Student: The target is an EthD domain-containing protein from Sphingomonadaceae: MMFKVMWLMKRKEGTSMQDFIEYYESHHAVLGAKLFQDNNLKPLKYVRKYLHPMSDPIAEEDNAREPEYDVAMEMWFESRGDFDRLVEFSMQDAVSEMIIADEQRFLNREQKAVFILEEHETKFE

The starting nanobody, numbered sequentially rather than by an antibody scheme, is: EVQLVESGGGLVQTGDSLRLSCAASGSTFIYFAMAWFRQAPGKQRELVARVRYYGSTDYADFAKVRFTISRDTAKQTVYLQMSSLRPEDTAVYYCAVFVFYDKYWGQGTQVTVSS

Folding the sequences together gives this model.
């Protein structure tokens, strides 16, 4: 039974979506992957799902409405225990400070939400 | 938007006991760890004790004998039982919760131990 976690995050004020994606993919995700690999903490998946709003055909004046979040990032683990090991590693002061310092470069750290995912799937034949 | 409410601080005399409480509200997420830190005037904030959701604890050396941390997961509340208080325990005590690599802080409660 996989353990799946999702983060909803907002880009730093004044950052374009293009610059946000570029920094996340070229710097922050690379930092994360290296930390996972160097410490035997690799998730099954580490995925950034960037959120591009669809136009609401009824609310035309509100087409430019700023979305609450810009990315849904997911990590998948074989077990809750594997996630717990990652949390133990990441809450060490040196590791936490490094992650937070990098996030301050491109994220609005005041606007985050974290969820444990419960999936229900319809399979088609 | 974790909301942390500390209570139980106050003015006591050397040798007294105090029990600090901190309730976390605004979320049903189980925090990985809950902790107490303290900061005396002119000093850096320091860990007093931490308890993980699975029961494992850390204590600072000065706290190992005289203080006990516990949590009530159903109430999302952490406690610090302080015994044999000394004037050097005088500080603002802060509740903290750990959500992944992030820490969230309460506003602090003053503990003053007079001789």
């Amino acid at each position: 039974m996989m353990f799946k976690v999702m983060w909803l995050m907002k880009r730093k004020e004044g950052t374009s979506m293009q610059d946000f994606i570029e920094y996340y993919e070229s710097h922050h995700a690379v930092l994360g992957a290296k930390l996972f690999q160097d410490n035997n903490l690799k998730p099954l998946k580490y995925v950034r799902k960037y959120l591009h709003p669809m136009s609401d055909p009824i609310a035309e004046e509100d087409n430019a409405r700023e979305p609450e979040y810009d990315v849904a990032m997911e990590m998948w683990f074989e077990s809750r225990g594997d996630f717990d090991r990652l949390v133990e590693f990441s809450m060490q002061d040196a590791v936490s400070e490094m992650i937070i310092a990098d996030e301050q470069r491109f994220l609005n750290r005041e606007q985050k939400a974290v969820f444990i995912l419960e999936e229900h799937e319809t399979k088609f034949e | 938007e974790v909301q942390l409410v500390e209570s139980g601080g106050g003015l006591v005399q050397t040798g007294d006991s105090l029990r600090l409480s901190c309730a976390a509200s605004g979320s049903t997420f189980i925090y990985f760890a809950m902790a107490w830190f303290r900061q005396a005037p002119g000093k850096q904030r320091e860990l007093v004790a931490r308890v993980r959701y699975y029961g494992s604890t850390d204590y600072a050396d000065f706290a190992k004998v005289r203080f006990t941390i516990s949590r009530d997961t159903a109430k999302q509340t952490v406690y610090l039982q302080m015994s044999s208080l000394r004037p050097e325990d005088t500080a603002v005590y802060y509740c903290a919760v750990f959500v992944f690599y992030d820490k969230y802080w309460g506003q602090g409660t003053q503990v003053t131990v007079s001789s």

How does it sit?

Tutor: In CDR3, F100 rests against target W7, L86 and V87, while Y101 lies along target S90, S96, I99, I100 and E103. Binder D102 and K103 add salt bridges, and CDR1 and CDR2 cover the target's helical stretch from D84 to M91. All structures and outcomes here come from computation, not from measurement.

Student: What does the first trial, F100->V in CDR3, do?

Tutor: It is expected to hurt badly. The ring's packing against target W7, L86 and V87 gives way to no reliable pose. Valine is probably too short for that hydrophobic patch.

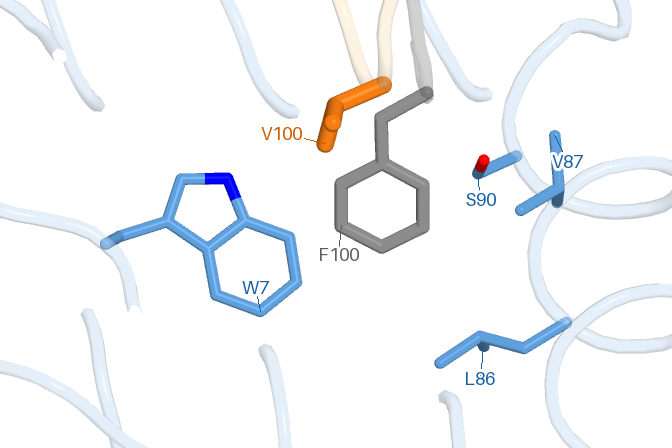
F100->V overlaid on the parent pose, with the old side chain gray, the new one orange, and target W7, L86, V87 and S90 blue. The close-ups each come from a single predicted structure, whose polar contacts are dashed; the text follows the consensus of the predictions, so the two can differ.

Student: And Y101->F, next door?

Tutor: This swap is expected to hurt greatly. Tyrosine hydrogen-bonds to target E103 and K112, and with phenylalanine the binder's placement becomes uncertain. Only the hydroxyl is removed, suggesting that this ring needs a polar group.

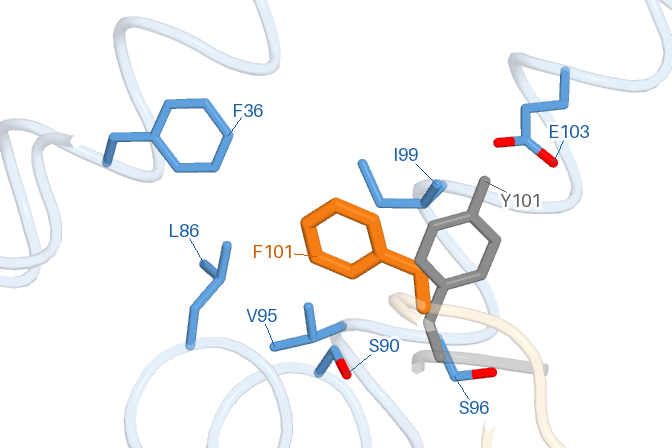
Y101->F among target S90, S96, I99 and E103.

Student: What about F98->P in CDR3?

Tutor: Proline is expected to hurt severely. F98 leans on target M91, whereas the variant has no dependable pose. Proline both removes the ring and restricts the backbone, which may distort the loop.

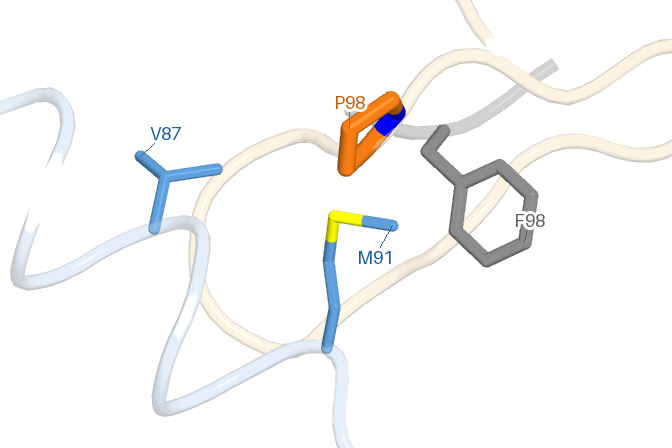
F98->P beside target V87 and M91.

Student: How does D102->N in CDR3 fare?

Tutor: It is expected to hurt a great deal. Aspartate forms salt bridges with target R109 and K112. Asparagine is similar in size but neutral, and gives no convincing complex, so the charge seems to matter.

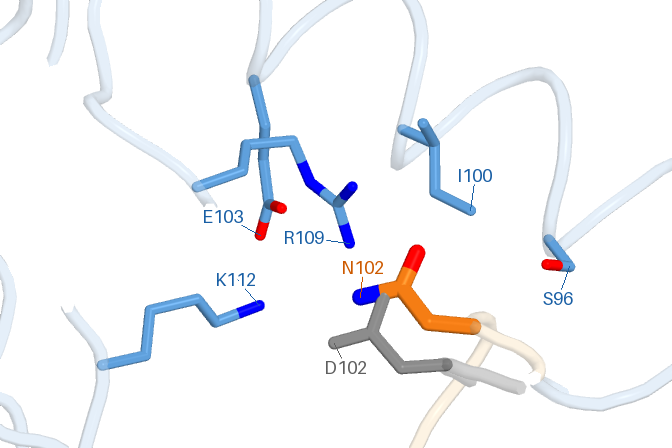
D102->N overlaid on the parent pose, near target E103, R109 and K112.

Student: Suppose R52->K in CDR2 comes with D102->Y?

Tutor: Together they are expected to hurt heavily. In the parent sequence, R52 pairs with target E88, and D102 with target R109 and K112. Lysine keeps its position's charge and tyrosine does not, but the variant cannot be placed reliably and neither swap is isolated.

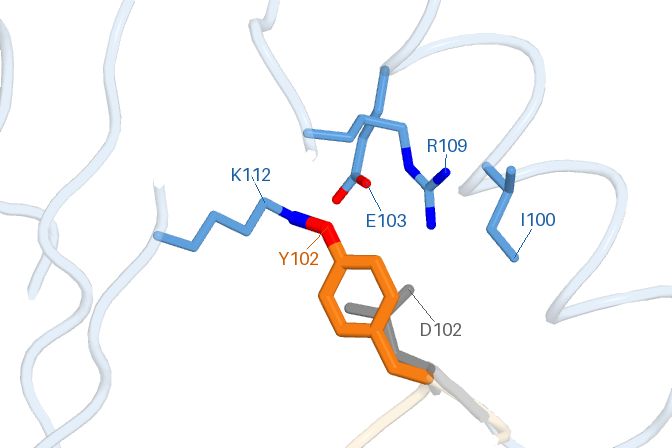
D102->Y with target I100, E103, R109 and K112.

Student: And A33->G in CDR1 with Y53->W in CDR2?

Tutor: That pair is expected to hurt sharply. Position 33 has no lasting target contact either way. W53 keeps tyrosine's hydrogen bond to target D84 and reaches target F3 and R80, but binder F32 loses target D84, E88 and M91. The bulkier ring or the more flexible glycine may unsettle CDR1.

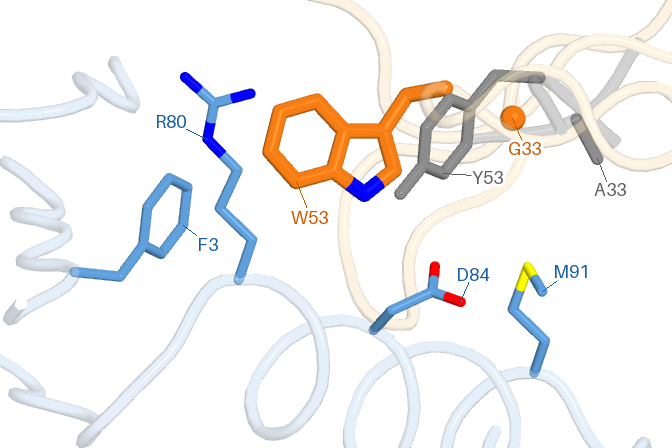
Y53->W and A33->G with target F3, R80, D84 and M91.

Student: What happens with R52->D?

Tutor: Reversing this charge is expected to hurt badly. Arginine's salt bridge to target E88 is no longer possible, and no clear pose emerges. The two acids plausibly repel each other.

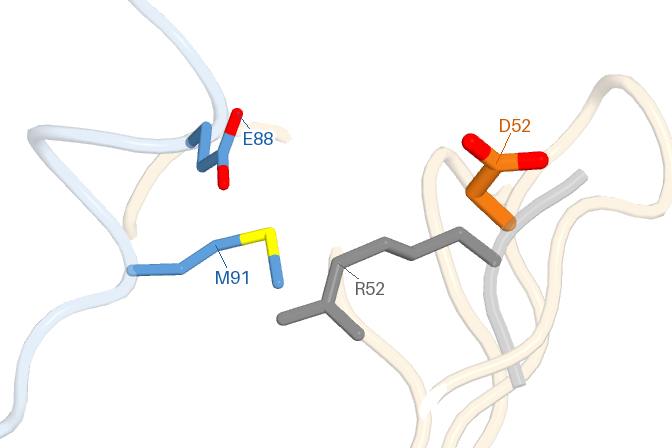
R52->D near target E88 and M91.

Student: How about D102->F with K103->G in CDR3?

Tutor: This trial is expected to hurt greatly. The swaps remove the charges that pair with target R109, K112 and D93, a likely reason the binder finds no settled position. Their separate costs are unknown.

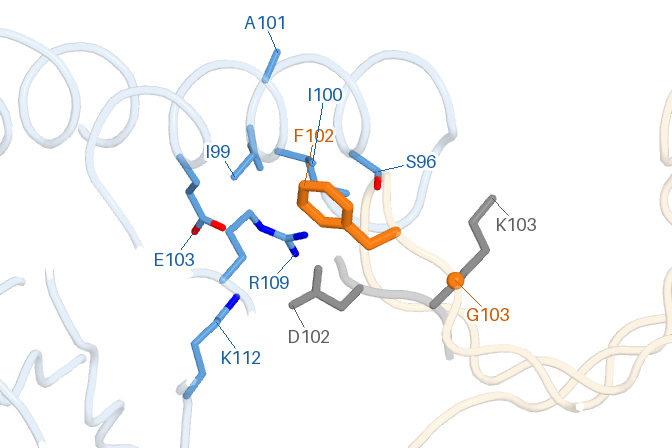
D102->F and K103->G overlaid on the parent pose, near target I100, E103, R109 and K112.

Student: And F29->L in CDR1 with R50->H in CDR2?

Tutor: They are expected to hurt severely. F29 makes no consistent target contact, while R50 lies against target M91. The variant's pose is uncertain. Histidine may lack arginine's reach, though leucine could also alter CDR1.

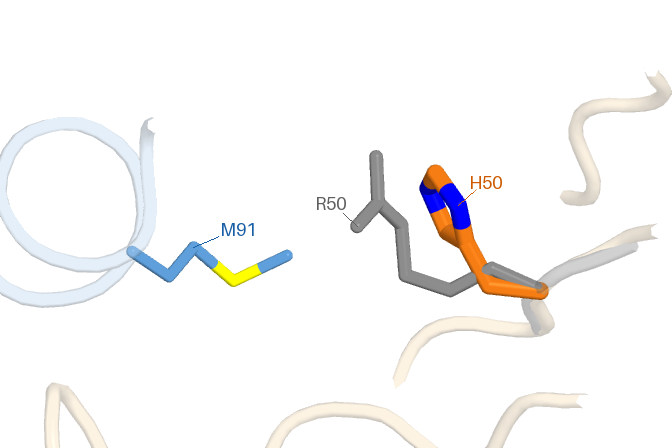
R50->H overlaid on the parent pose, beside target M91.

Student: What do F98->I and F100->Y do together?

Tutor: The combination is expected to hurt a lot. The original rings cover target M91, W7, L86 and V87, and the variant has no trustworthy pose. Branched isoleucine may fit poorly, or tyrosine may bury an unpaired hydroxyl.

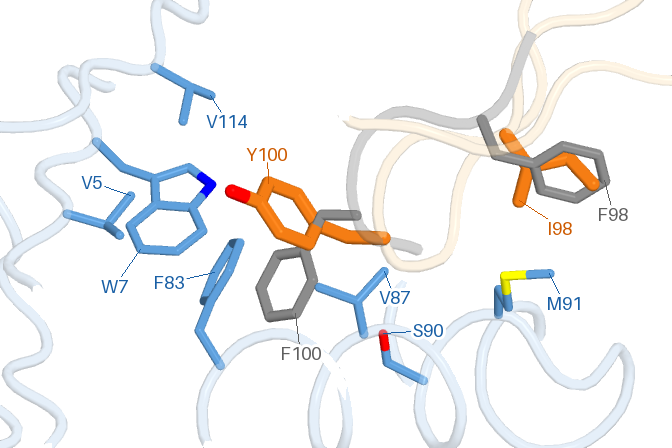
F100->Y and F98->I overlaid on the parent pose, among target W7, F83, V87 and M91.

Student: What about Y54->F in CDR2 with Y101->R?

Tutor: These are expected to hurt heavily. Y54 hydrogen-bonds to target E88, and Y101 to target E103 and K112; afterward, no arrangement is convincing. Losing the hydroxyl at 54 or the flat ring at 101 could each contribute.

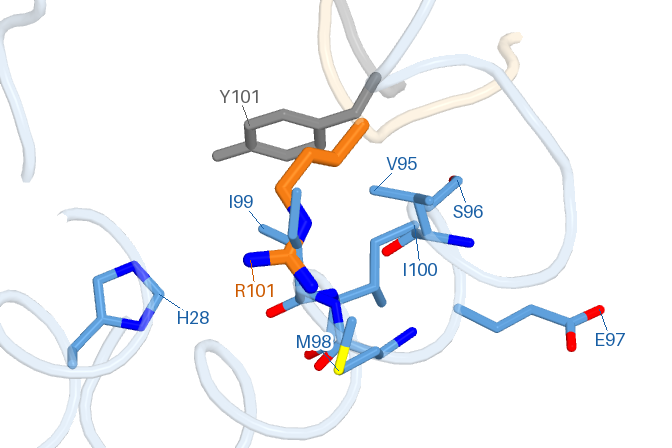
Y101->R overlaid on the parent pose, near target S96, I99 and I100.

Student: And Y54->E alone?

Tutor: It is expected to hurt, though less drastically. Glutamate trades the hydrogen bond to target E88 for a salt bridge with target R80, but sits near the target's acidic D84, which loses its hydrogen bond from binder Y53. Those costs may outweigh the new pairing.

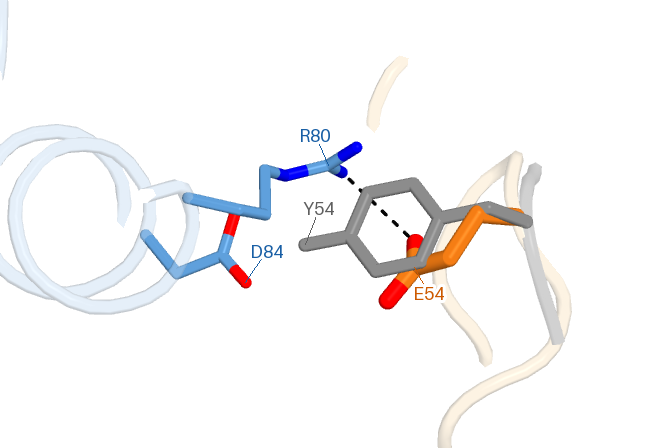
Y54->E near target R80 and D84, with the old binder overlaid on the new pose.

Student: How do Y53->R and D102->W fare?

Tutor: They are expected to hurt badly. Y53 packs against and hydrogen-bonds to target D84, while D102 pairs with target R109 and K112. Tryptophan cannot replace those salt bridges, and without a reliable pose, arginine's part is unclear.

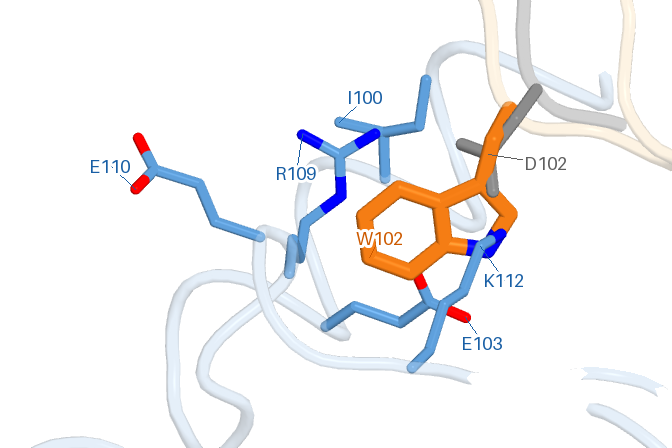
D102->W with target E103, R109, E110 and K112.

Student: What does D102->E do?

Tutor: Even this mild swap is expected to hurt greatly. The negative charge remains, yet the complex becomes uncertain. Pairing with target R109 and K112 apparently depends on aspartate's shorter length too.

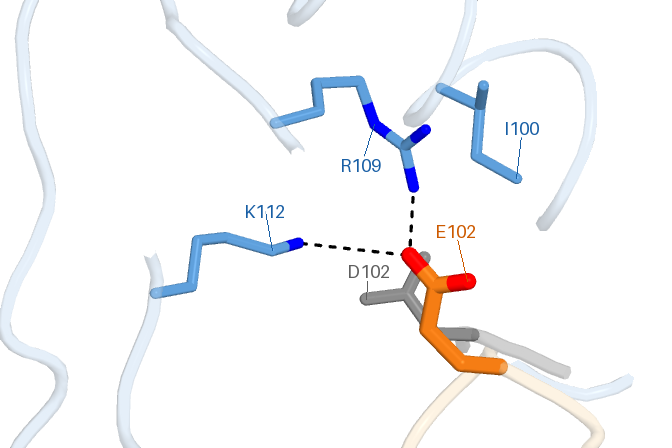
D102->E near target I100, R109 and K112.

Student: And Y101->W?

Tutor: Tryptophan is expected to help, and this variant replaces the starting design as the parent sequence. W101 keeps the hydrogen bonds to target S96 and E103, gives up target I100 and K112, and adds packing against target W7 and a backbone hydrogen bond to target S90. A broader ring that still carries a donor seems to suit this site. Meanwhile, binder Y31 gains target F3, F83 and I116, while binder F32 loses target D84, E88 and M91.

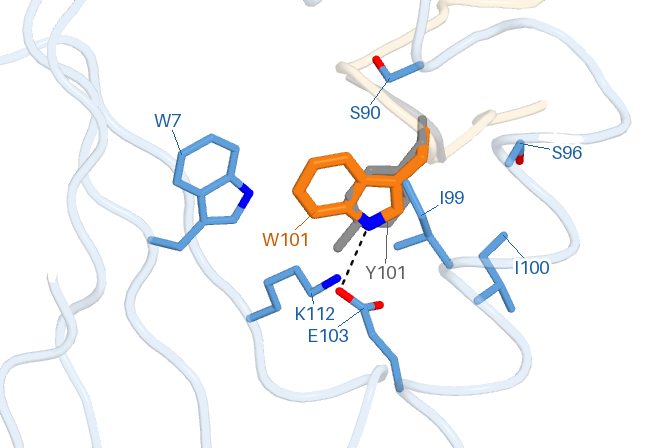
Y101->W among target W7, S90, S96, I99 and E103.

Student: On that parent sequence, what about R52->G?

Tutor: Glycine is expected to hurt severely. Arginine's packing and salt bridge with target E88 vanish, with no stable contact in their place. As with R52->D, losing that pairing probably explains the result.

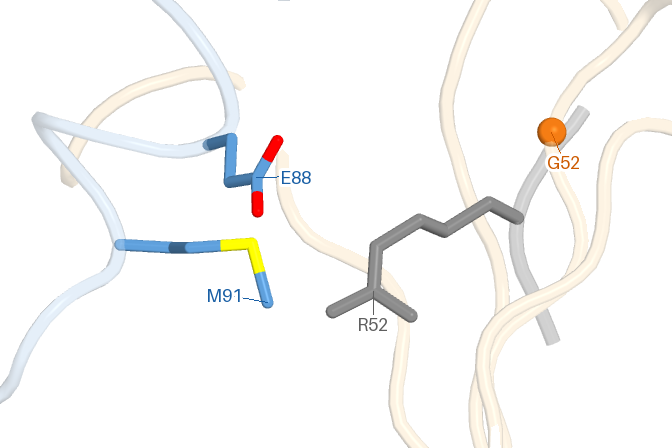
R52->G beside target E88 and M91.

Student: And Y54->F by itself?

Tutor: This swap is expected to hurt. Y54 now only grazes target R80 and D84, whereas phenylalanine presses against both, plus target F3 and F83. Binder Y31 loses those last two, and binder D58 approaches the like-charged target E88, so the new packing may come at its neighbors' expense.

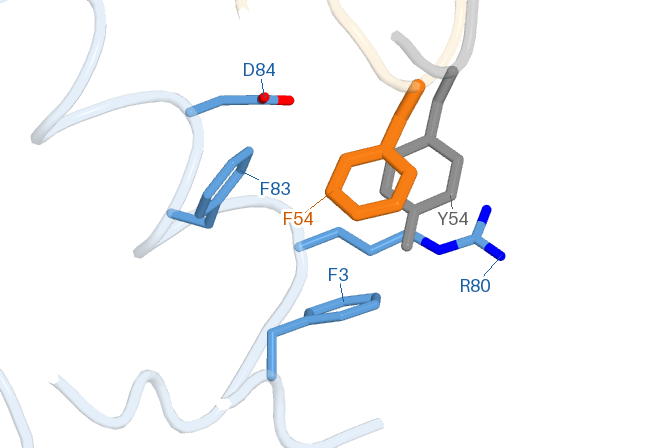
Y54->F near target F3, R80, F83 and D84, with the old binder overlaid on the new pose.

Student: What about F29->A with F32->Y in CDR1?

Tutor: The pair is expected to help, and both swaps are kept. Position 29, previously without a lasting contact, makes a backbone-to-backbone hydrogen bond with target strand residue V114. Y32 retains phenylalanine's packing against target F83 and V87, adds D84, E88 and M91, and hydrogen-bonds to E88. Binder I30 gains target I116 as Y31 loses its recent contacts. Alanine may let the loop approach the strand while tyrosine secures the helix, but neither earns the credit alone.

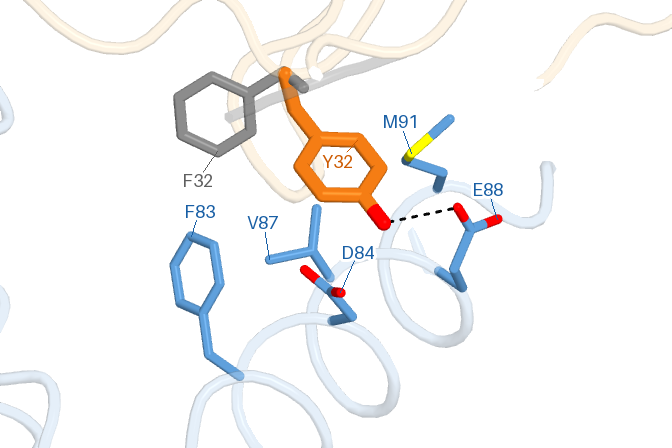
F32->Y with target F83, D84, V87, E88 and M91.

Student: Which design is best overall?

Tutor: The one carrying F29->A, F32->Y and Y101->W, predicted to be far better than the start, with a confidently modelled interface: EVQLVESGGGLVQTGDSLRLSCAASGSTAIYYAMAWFRQAPGKQRELVARVRYYGSTDYADFAKVRFTISRDTAKQTVYLQMSSLRPEDTAVYYCAVFVFWDKYWGQGTQVTVSS

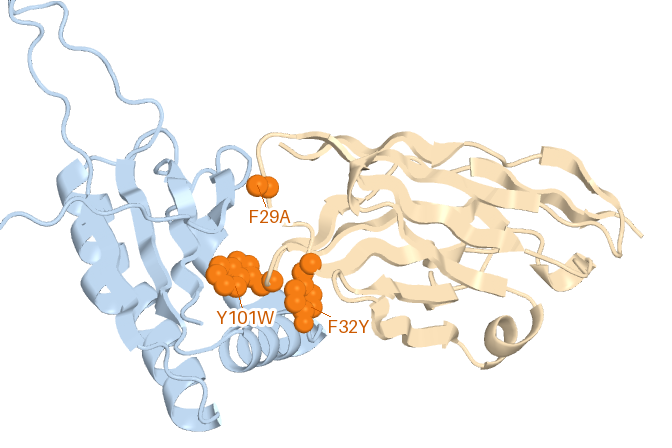
The whole final complex, with the target pale blue, the binder pale orange, and side chains that differ from the start as orange spheres.

Student: So what does this target want from a binder?

Tutor: The predictions favor an aromatic CDR3: F98 against target M91, F100 in the hydrophobic patch around target W7, and W101 combining a broad ring with a hydrogen bond to target E103. They favor matched charges around it, with binder D102 facing R109 and K112, binder R52 facing E88 and, less certainly, binder K103 facing D93. In CDR1, they prefer small A29 together with Y32, engaging the target's strand and helix.

They disfavor shrinking the CDR3 rings, leaving position 101 without a donor, neutralizing or lengthening D102, removing R52's positive charge, and replacing Y54 with glutamate or phenylalanine, where new contacts come with losses nearby.